# Mutating a helical minibinder against an AraC family regulator

The binder covered a patch of strands bearing aromatic side chains, flanked by helices and loops, on an AraC family transcriptional regulator from Corynebacterium hindlerae. The sequence shown may be a single domain of that protein.

Target: MYLTDPHPDDFSVFDVAPVATVVVRRRAVSGAQVPQLYDAALARISAATKFGDVIAHGPPFSLFRSLGDTMDVDIGVPGVLTAVDPNLLVSELPGGPLARLSYRGPQEQLPLAWAEFSARIAGQGLATIGPTWESYVDHPHRTDLYSVVA

Starting binder: MRRLRARLRALPPEEKARLRLIITASAAENEAWARQEDGSEEARERARRDVRRWVEALFEELR

Predicted structure:
Amino acid sequence: MYLTDPHPDDFSVFDVAPVATVVVRRRAVSGAQVPQLYDAALARISAATKFGDVIAHGPPFSLFRSLGDTMDVDIGVPGVLTAVDPNLLVSELPGGPLARLSYRGPQEQLPLAWAEFSARIAGQGLATIGPTWESYVDHPHRTDLYSVVA
Amino acid sequence: MRRLRARLRALPPEEKARLRLIITASAAENEAWARQEDGSEEARERARRDVRRWVEALFEELR
């Protein structure tokens, strides 16, 4: 599975199938609310995994959907939901052509990593056409950035 | 950073807007991770200032 690649290239573009996920979803998120949202979502996913209600198949992630001037956020794991939980949704990470940047620098420079990632996508003659996500492969030492591209 | 600035300025307005939203959300999640880590409050505050400084510099290029 591409989300657990132990030795990715720094930057690459490749085709994959969609991946099933379990997420906490919030719509129209403002920047001021994101830290509390993230803490609550991680706690929920972690507890569900410990109790066996979620079987995780990969690292946790945050997926961002830009909708005009607002953003929807999914926070979760690749995996399956084995019991009903009103706060958890079955969803997916999109497939298609994806770009990936595997970031291993200081966590404080993650904003710069996103900017560099966007510049490299454009430099390939590609555009972001769907959601983007951060995969926390080995926090705080490795974060993989993804974008659906065309 | 000089080459990145020029490349960011050249992005279409729609892509600049999307990138601003992504950076905002990513920076806020970074702050949440910092709250969970062991360390002094001073070290965590320095990390938050560094993130804000990078975001402000990038947003100038994404106007």

The binder had three helices, with the second making most of the contacts. Each candidate was made from the best design so far, the current lead, and compared with it. All structures and outcomes were computed, not measured in experiments.

## 1. V51F

Binder Val51, in helix 3, packed against target Glu108. With phenylalanine there, the design was much less likely to bind, by the model. No reliable pose emerged, perhaps because the rigid ring did not fit.

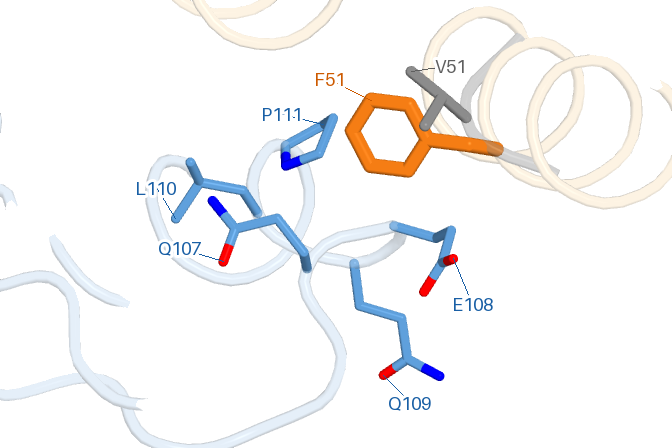
V51F overlaid on the lead's pose near target Glu108 and Pro111, with the old side chain gray, the new one orange and the target blue. In every panel, a dashed line is a polar contact in that particular model; the text goes by what most predictions agree on, which may be fewer bonds.

## 2. V51A/L58P

Binder Val51 touched Glu108, while Leu58, further along helix 3, rested on target Pro111, Leu112 and Ala115. Predicted affinity was far lower, and the pose was uncertain. Proline disrupts helices, making L58P the likelier cause, although it was not tested alone.

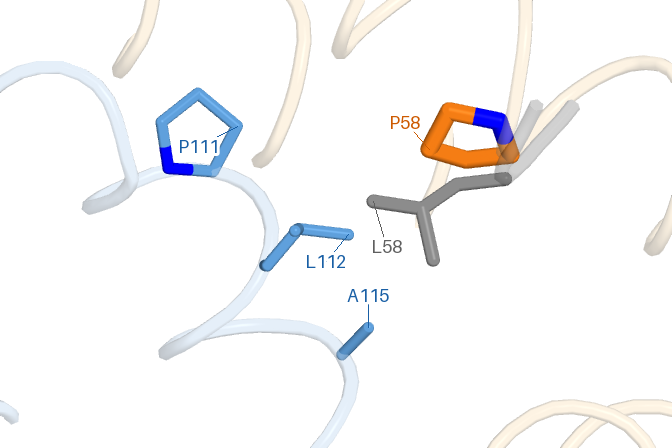
L58P beside target Pro111, Leu112 and Ala115.

## 3. L4M

In helix 1, binder Leu4 lay against target Leu112, Ala115 and Glu116. The mutant was predicted to bind more weakly. Methionine traded Leu112 for Ala119, and binder Ser26 lost its hydrogen bond to Glu134, suggesting a subtle change in seating.

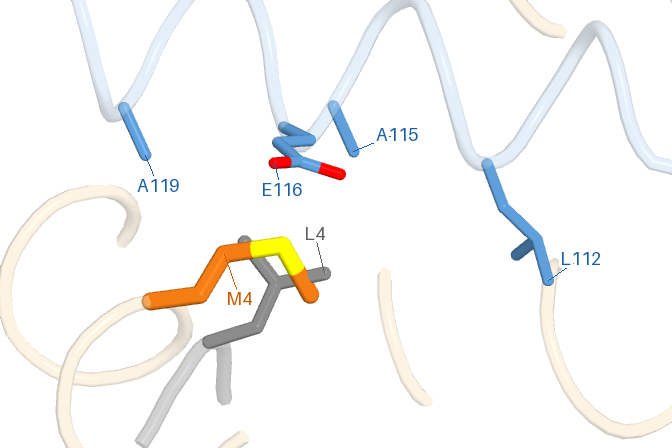
L4M with target Leu112, Ala115, Glu116 and Ala119.

## 4. E29K/V51A

Binder Glu29, in helix 2, hydrogen-bonded to target Ser62 and Tyr136 despite the nearby negative charge of Glu134; Val51 touched Glu108. Predicted affinity fell. Lys29 formed a salt bridge with Glu134 but lost both hydrogen bonds, which may have mattered more. Ala51 still touched Glu108, and its share of the loss was unknown.

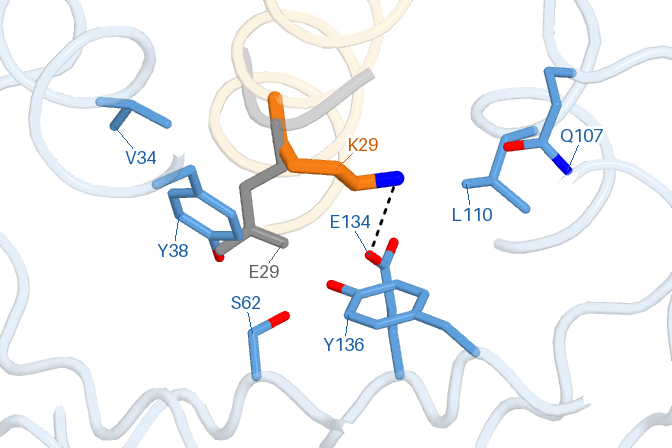
E29K near target Ser62, Glu134 and Tyr136.

## 5. A32L/V51K

Binder Ala32 sat against target Pro35 and Tyr38, and Val51 against Glu108. The model rated this pair much less likely to bind. Leu32 shifted toward Asp39, and binder Gln36 and Glu37 lost hydrogen bonds, possibly through crowding. Lys51 touched Glu108 without forming a salt bridge.

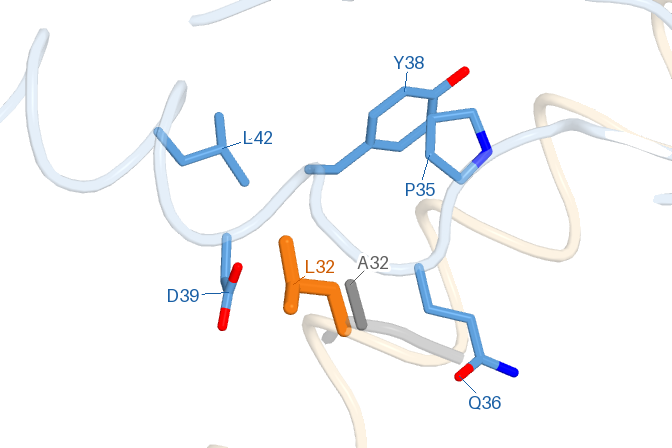
A32L near target Pro35, Tyr38 and Asp39.

## 6. E15D/I23Y

In helix 2, binder Glu15 grazed target Thr128 and Ile23 packed on Pro111. Predicted affinity dropped sharply. The model could not place the binder with confidence; a bulky tyrosine against Pro111 was a plausible but unproven cause.

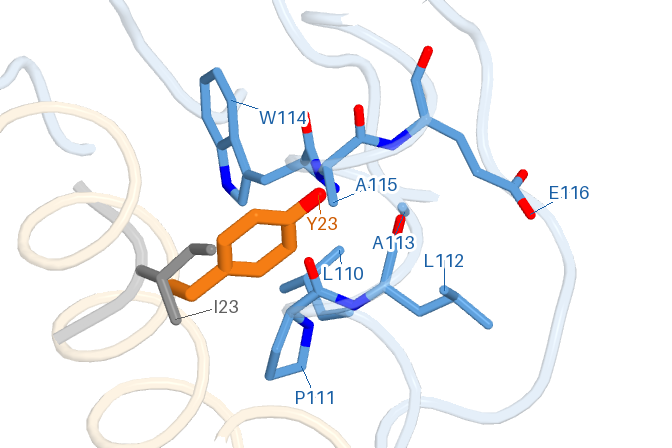
I23Y overlaid on the lead's pose near target Pro111 and Trp114.

## 7. R7K/L19Y

Binder Arg7 hydrogen-bonded to the backbone of target Ala119, and Leu19 nestled against Trp114, Ala115 and Ser118. This candidate was predicted to bind far more weakly. No dependable pose was found. Tyrosine may have overfilled the leucine's site, or lysine may have fallen short of its partner.

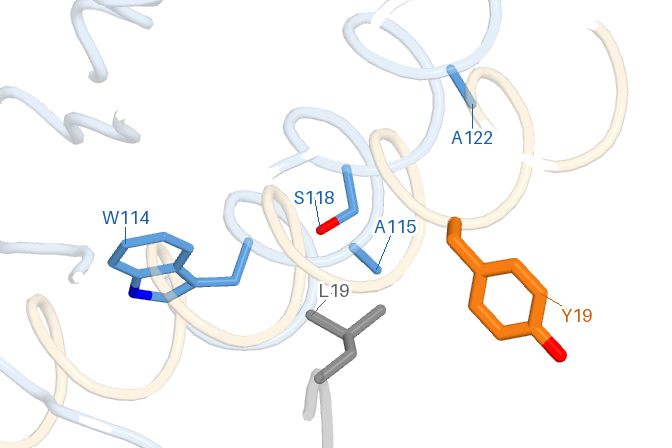
L19Y overlaid on the lead's pose near target Trp114, Ala115 and Ser118.

## 8. L21Y

Binder Leu21, in helix 2, touched target Asp69 and Met71. Tyrosine lowered the predicted affinity. The ring reached further, contacting Phe64 and hydrogen-bonding to the backbone of target Val29, but binder Glu29 lost its bond to Ser62. The new contacts apparently came at the expense of existing ones.

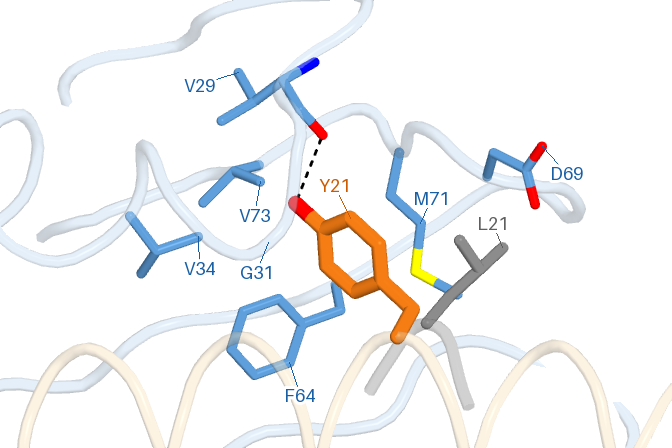
L21Y among target Val29, Phe64, Asp69 and Met71.

## 9. A25S/L58E

Binder Ala25 faced target Phe64, and Leu58 covered Pro111, Leu112 and Ala115. By the model, binding became far less likely, with no settled pose. Both mutations put polar groups against nonpolar surfaces, probably at a cost in desolvation.

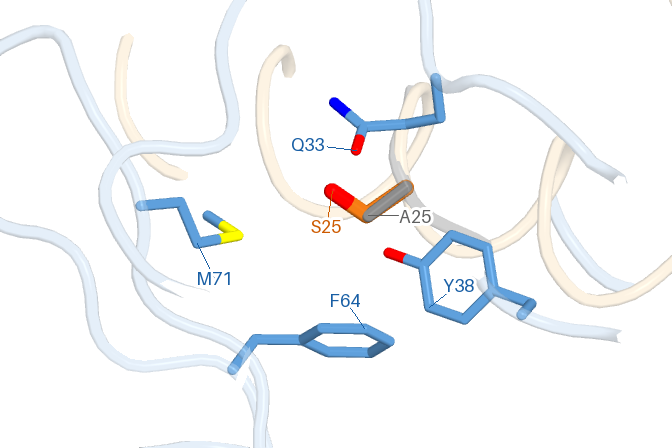
A25S near target Phe64 and Met71.

## 10. A17R/W33M

Binder Ala17 had no steady contact. Trp33, at the far end of helix 2, hydrogen-bonded to target Tyr38 and packed against Leu42, Tyr136 and His139. Predicted affinity was higher, and this candidate became the current lead. Arg17 hydrogen-bonded to the backbone of Gly68, while Met33 kept packing on Tyr38, Tyr136 and His139. The added anchor, the more flexible side chain, or both may have helped.

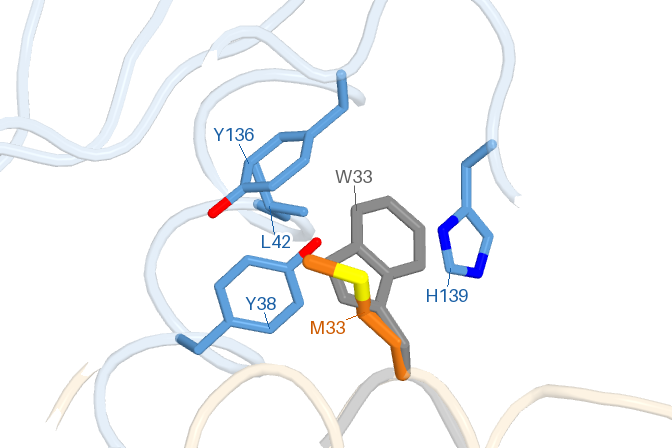
W33M with target Tyr38, Leu42, Tyr136 and His139.

## 11. I22M

Binder Ile22, in the middle of helix 2, packed against target Phe64, Trp114 and Thr132. The methionine variant was predicted to bind much more weakly. It kept the aromatic contacts but exchanged Thr132 for Leu67, suggesting that the branched shape of isoleucine filled this site better.

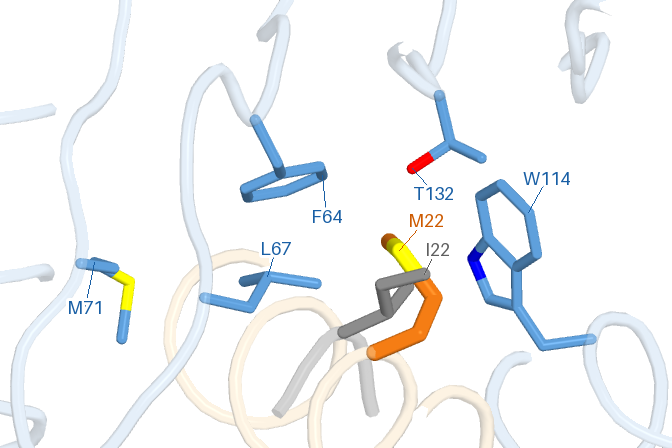
I22M with target Phe64, Leu67, Trp114 and Thr132.

## 12. L8V/E15K

Binder Leu8, in helix 1, rested on target Ala115, while Glu15 only brushed Ser118 and Thr128. Predicted affinity was much lower. Without a trustworthy pose, the effects of shortening one side chain and reversing the other's charge could not be separated.

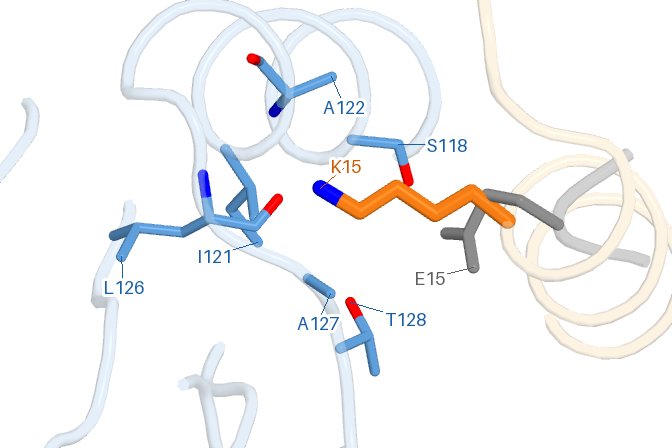
E15K overlaid on the lead's pose near target Ser118 and Thr128.

## 13. A28T/A32M

Binder Ala28 touched target Val34 and Pro35, and binder Ala32 touched Pro35 and Tyr38. The double mutant was far less likely to bind, by the model. Thr28 left Val34, Met32 extended to Asp39, and binder Glu29 lost its packing on Val34 and Phe64. Added bulk may have displaced helix 2 locally.

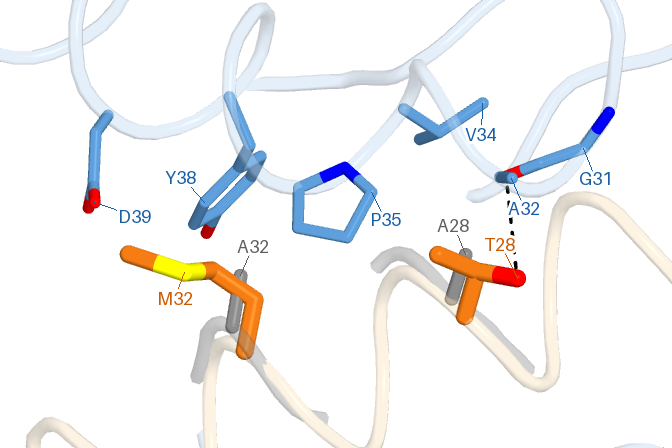
A28T/A32M near target Val34, Pro35, Tyr38 and Asp39.

## 14. R17L/E29Y

Binder Arg17 hydrogen-bonded to the backbone of target Gly68, and Glu29 to Ser62 and Tyr136. Weaker binding was predicted. Leu17 merely touched Gly68, Tyr29 reached toward Leu42, Pro60 and His139, and the whole binder shifted. The new packing apparently did not repay the lost hydrogen bonds.

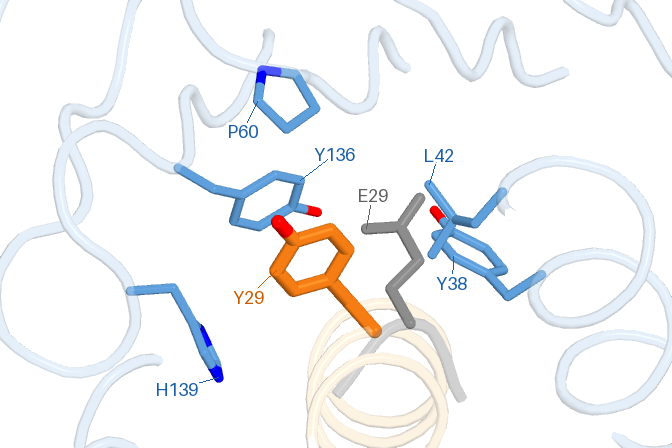
E29Y near target Tyr38, Pro60 and Tyr136, with the old binder overlaid on the new pose.

## 15. E15H/R18S

Binder Glu15 skimmed target Ser118 and Thr128; Arg18 packed on Thr128 and hydrogen-bonded to the backbone of Gly130. Predicted affinity declined. His15 gained a hydrogen bond to Ser118, but Ser18 scarcely reached Ser66, so losing the long arginine was the likelier cause.

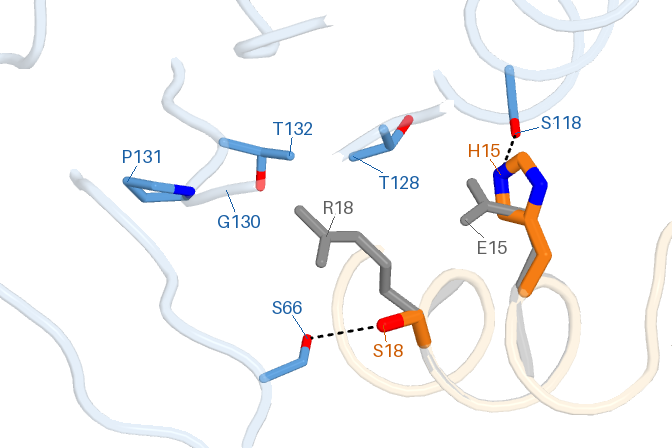
E15H/R18S near target Ser66, Ser118, Thr128 and Gly130.

## 16. A28I

Binder Ala28 lay against target Val34 and Pro35. With isoleucine, predicted affinity was essentially unchanged, and the current lead was kept. Ile28 touched Gly31 and Val34, while binder Arg35 lost its salt bridge to Asp39 and Arg18 gained a hydrogen bond to Thr128. Gains and losses seemed to cancel.

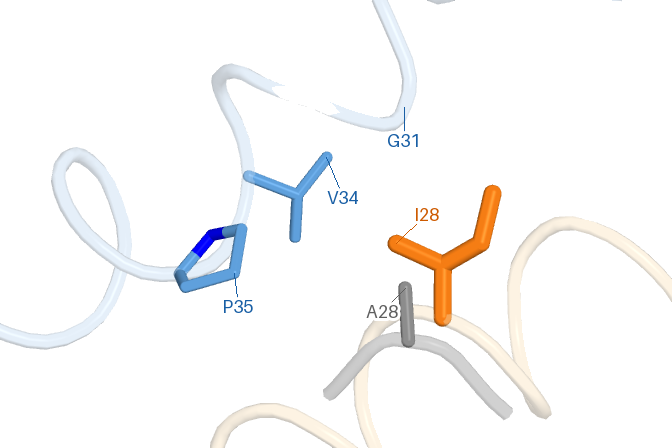
A28I with target Gly31, Val34 and Pro35.

## 17. L8T/I23V

Binder Leu8 packed on target Ala115, and Ile23 on Pro111. The model predicted far weaker binding. Val23 kept its contact, but Thr8 hardly reached Ala115. Both candidates that shortened Leu8 fared badly, hinting that its length mattered, although each carried a second mutation.

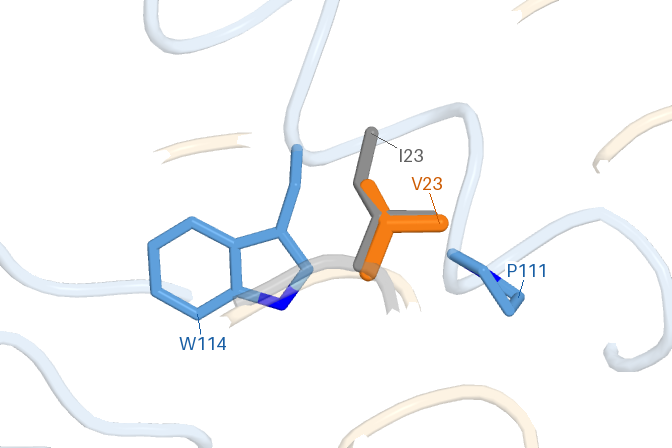
I23V with target Pro111 and Trp114.

## 18. V51L

Binder Val51 still packed only against target Glu108. The leucine variant was predicted to bind more tightly and became the current lead. Leu51 kept that contact and added Pro111. It probably bridged a small gap while adapting more readily than the phenylalanine ring tried earlier.

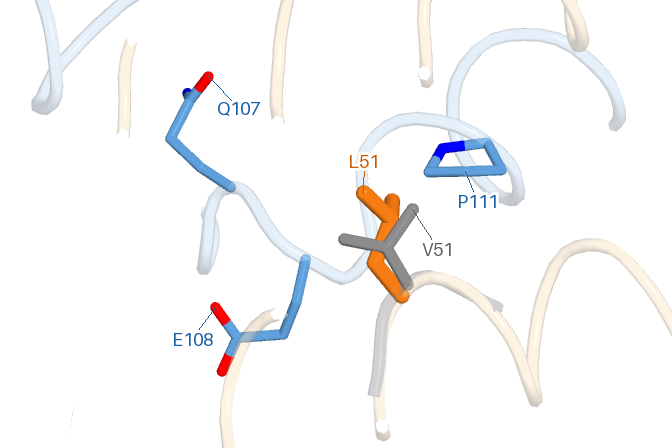
V51L with target Gln107, Glu108 and Pro111.

## 19. A25V/Q36R

Binder Ala25 touched target Phe64, and Gln36, at the end of helix 2, hydrogen-bonded to Asp39. Predicted affinity rose, and both mutations were kept. Val25 packed against Val34, Phe64 and Met71, and Arg36 formed a salt bridge with Asp39. Fuller nonpolar packing and charge pairing were both plausible contributors.

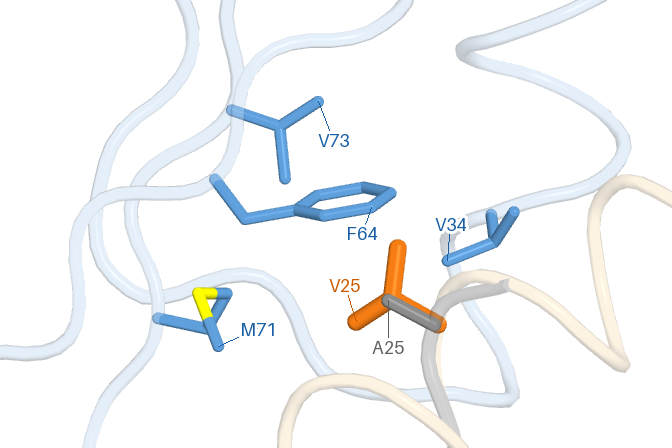
A25V with target Val34, Phe64, Met71 and Val73.

## What the predictions favored

The best design carried A17R/A25V/W33M/Q36R/V51L. It had a confidently modelled interface and a far higher predicted affinity than the starting binder.

Final binder: MRRLRARLRALPPEEKRRLRLIITVSAAENEAMARREDGSEEARERARRDLRRWVEALFEELR

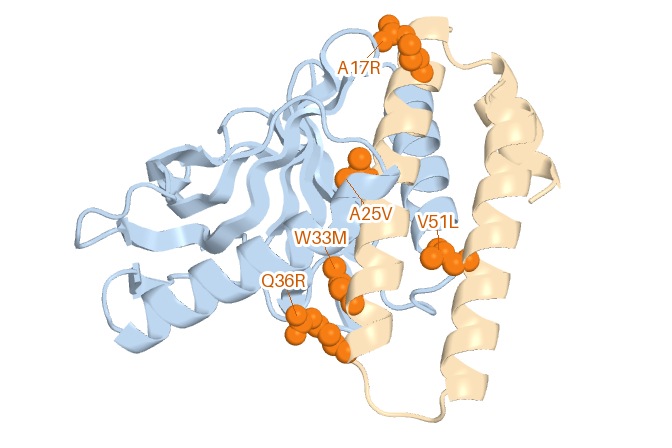
The final complex, with the target pale blue, the binder pale orange and the side chains that differ from the start as orange spheres.

The predictions favored aliphatic side chains at the center. Binder Leu19, Ile22 and Val25 covered the surface around target Trp114 and Phe64, while Leu4, Leu8, Leu51 and Leu58 lined the helix bearing Pro111 and Ala115. Binder Met33 lay against Tyr38 and Tyr136.

Polar residues in the favored design had specific partners. Binder Ser26 hydrogen-bonded to target Trp114 and Glu134, and Glu29 to Ser62 and Tyr136. At the edges, binder Arg17 now paired with Asp69, Arg35 and Arg36 paired with Asp39, and Arg18 reached Thr128.

The model disfavored methionine at binder positions 4 and 22 and aromatic rings at 21 and 51. Evidence from paired mutations also argued, less firmly, against tyrosine at 19 or 23, bulk at 32, shorter residues at 8 or 18, replacing Glu29, and proline or glutamate at 58.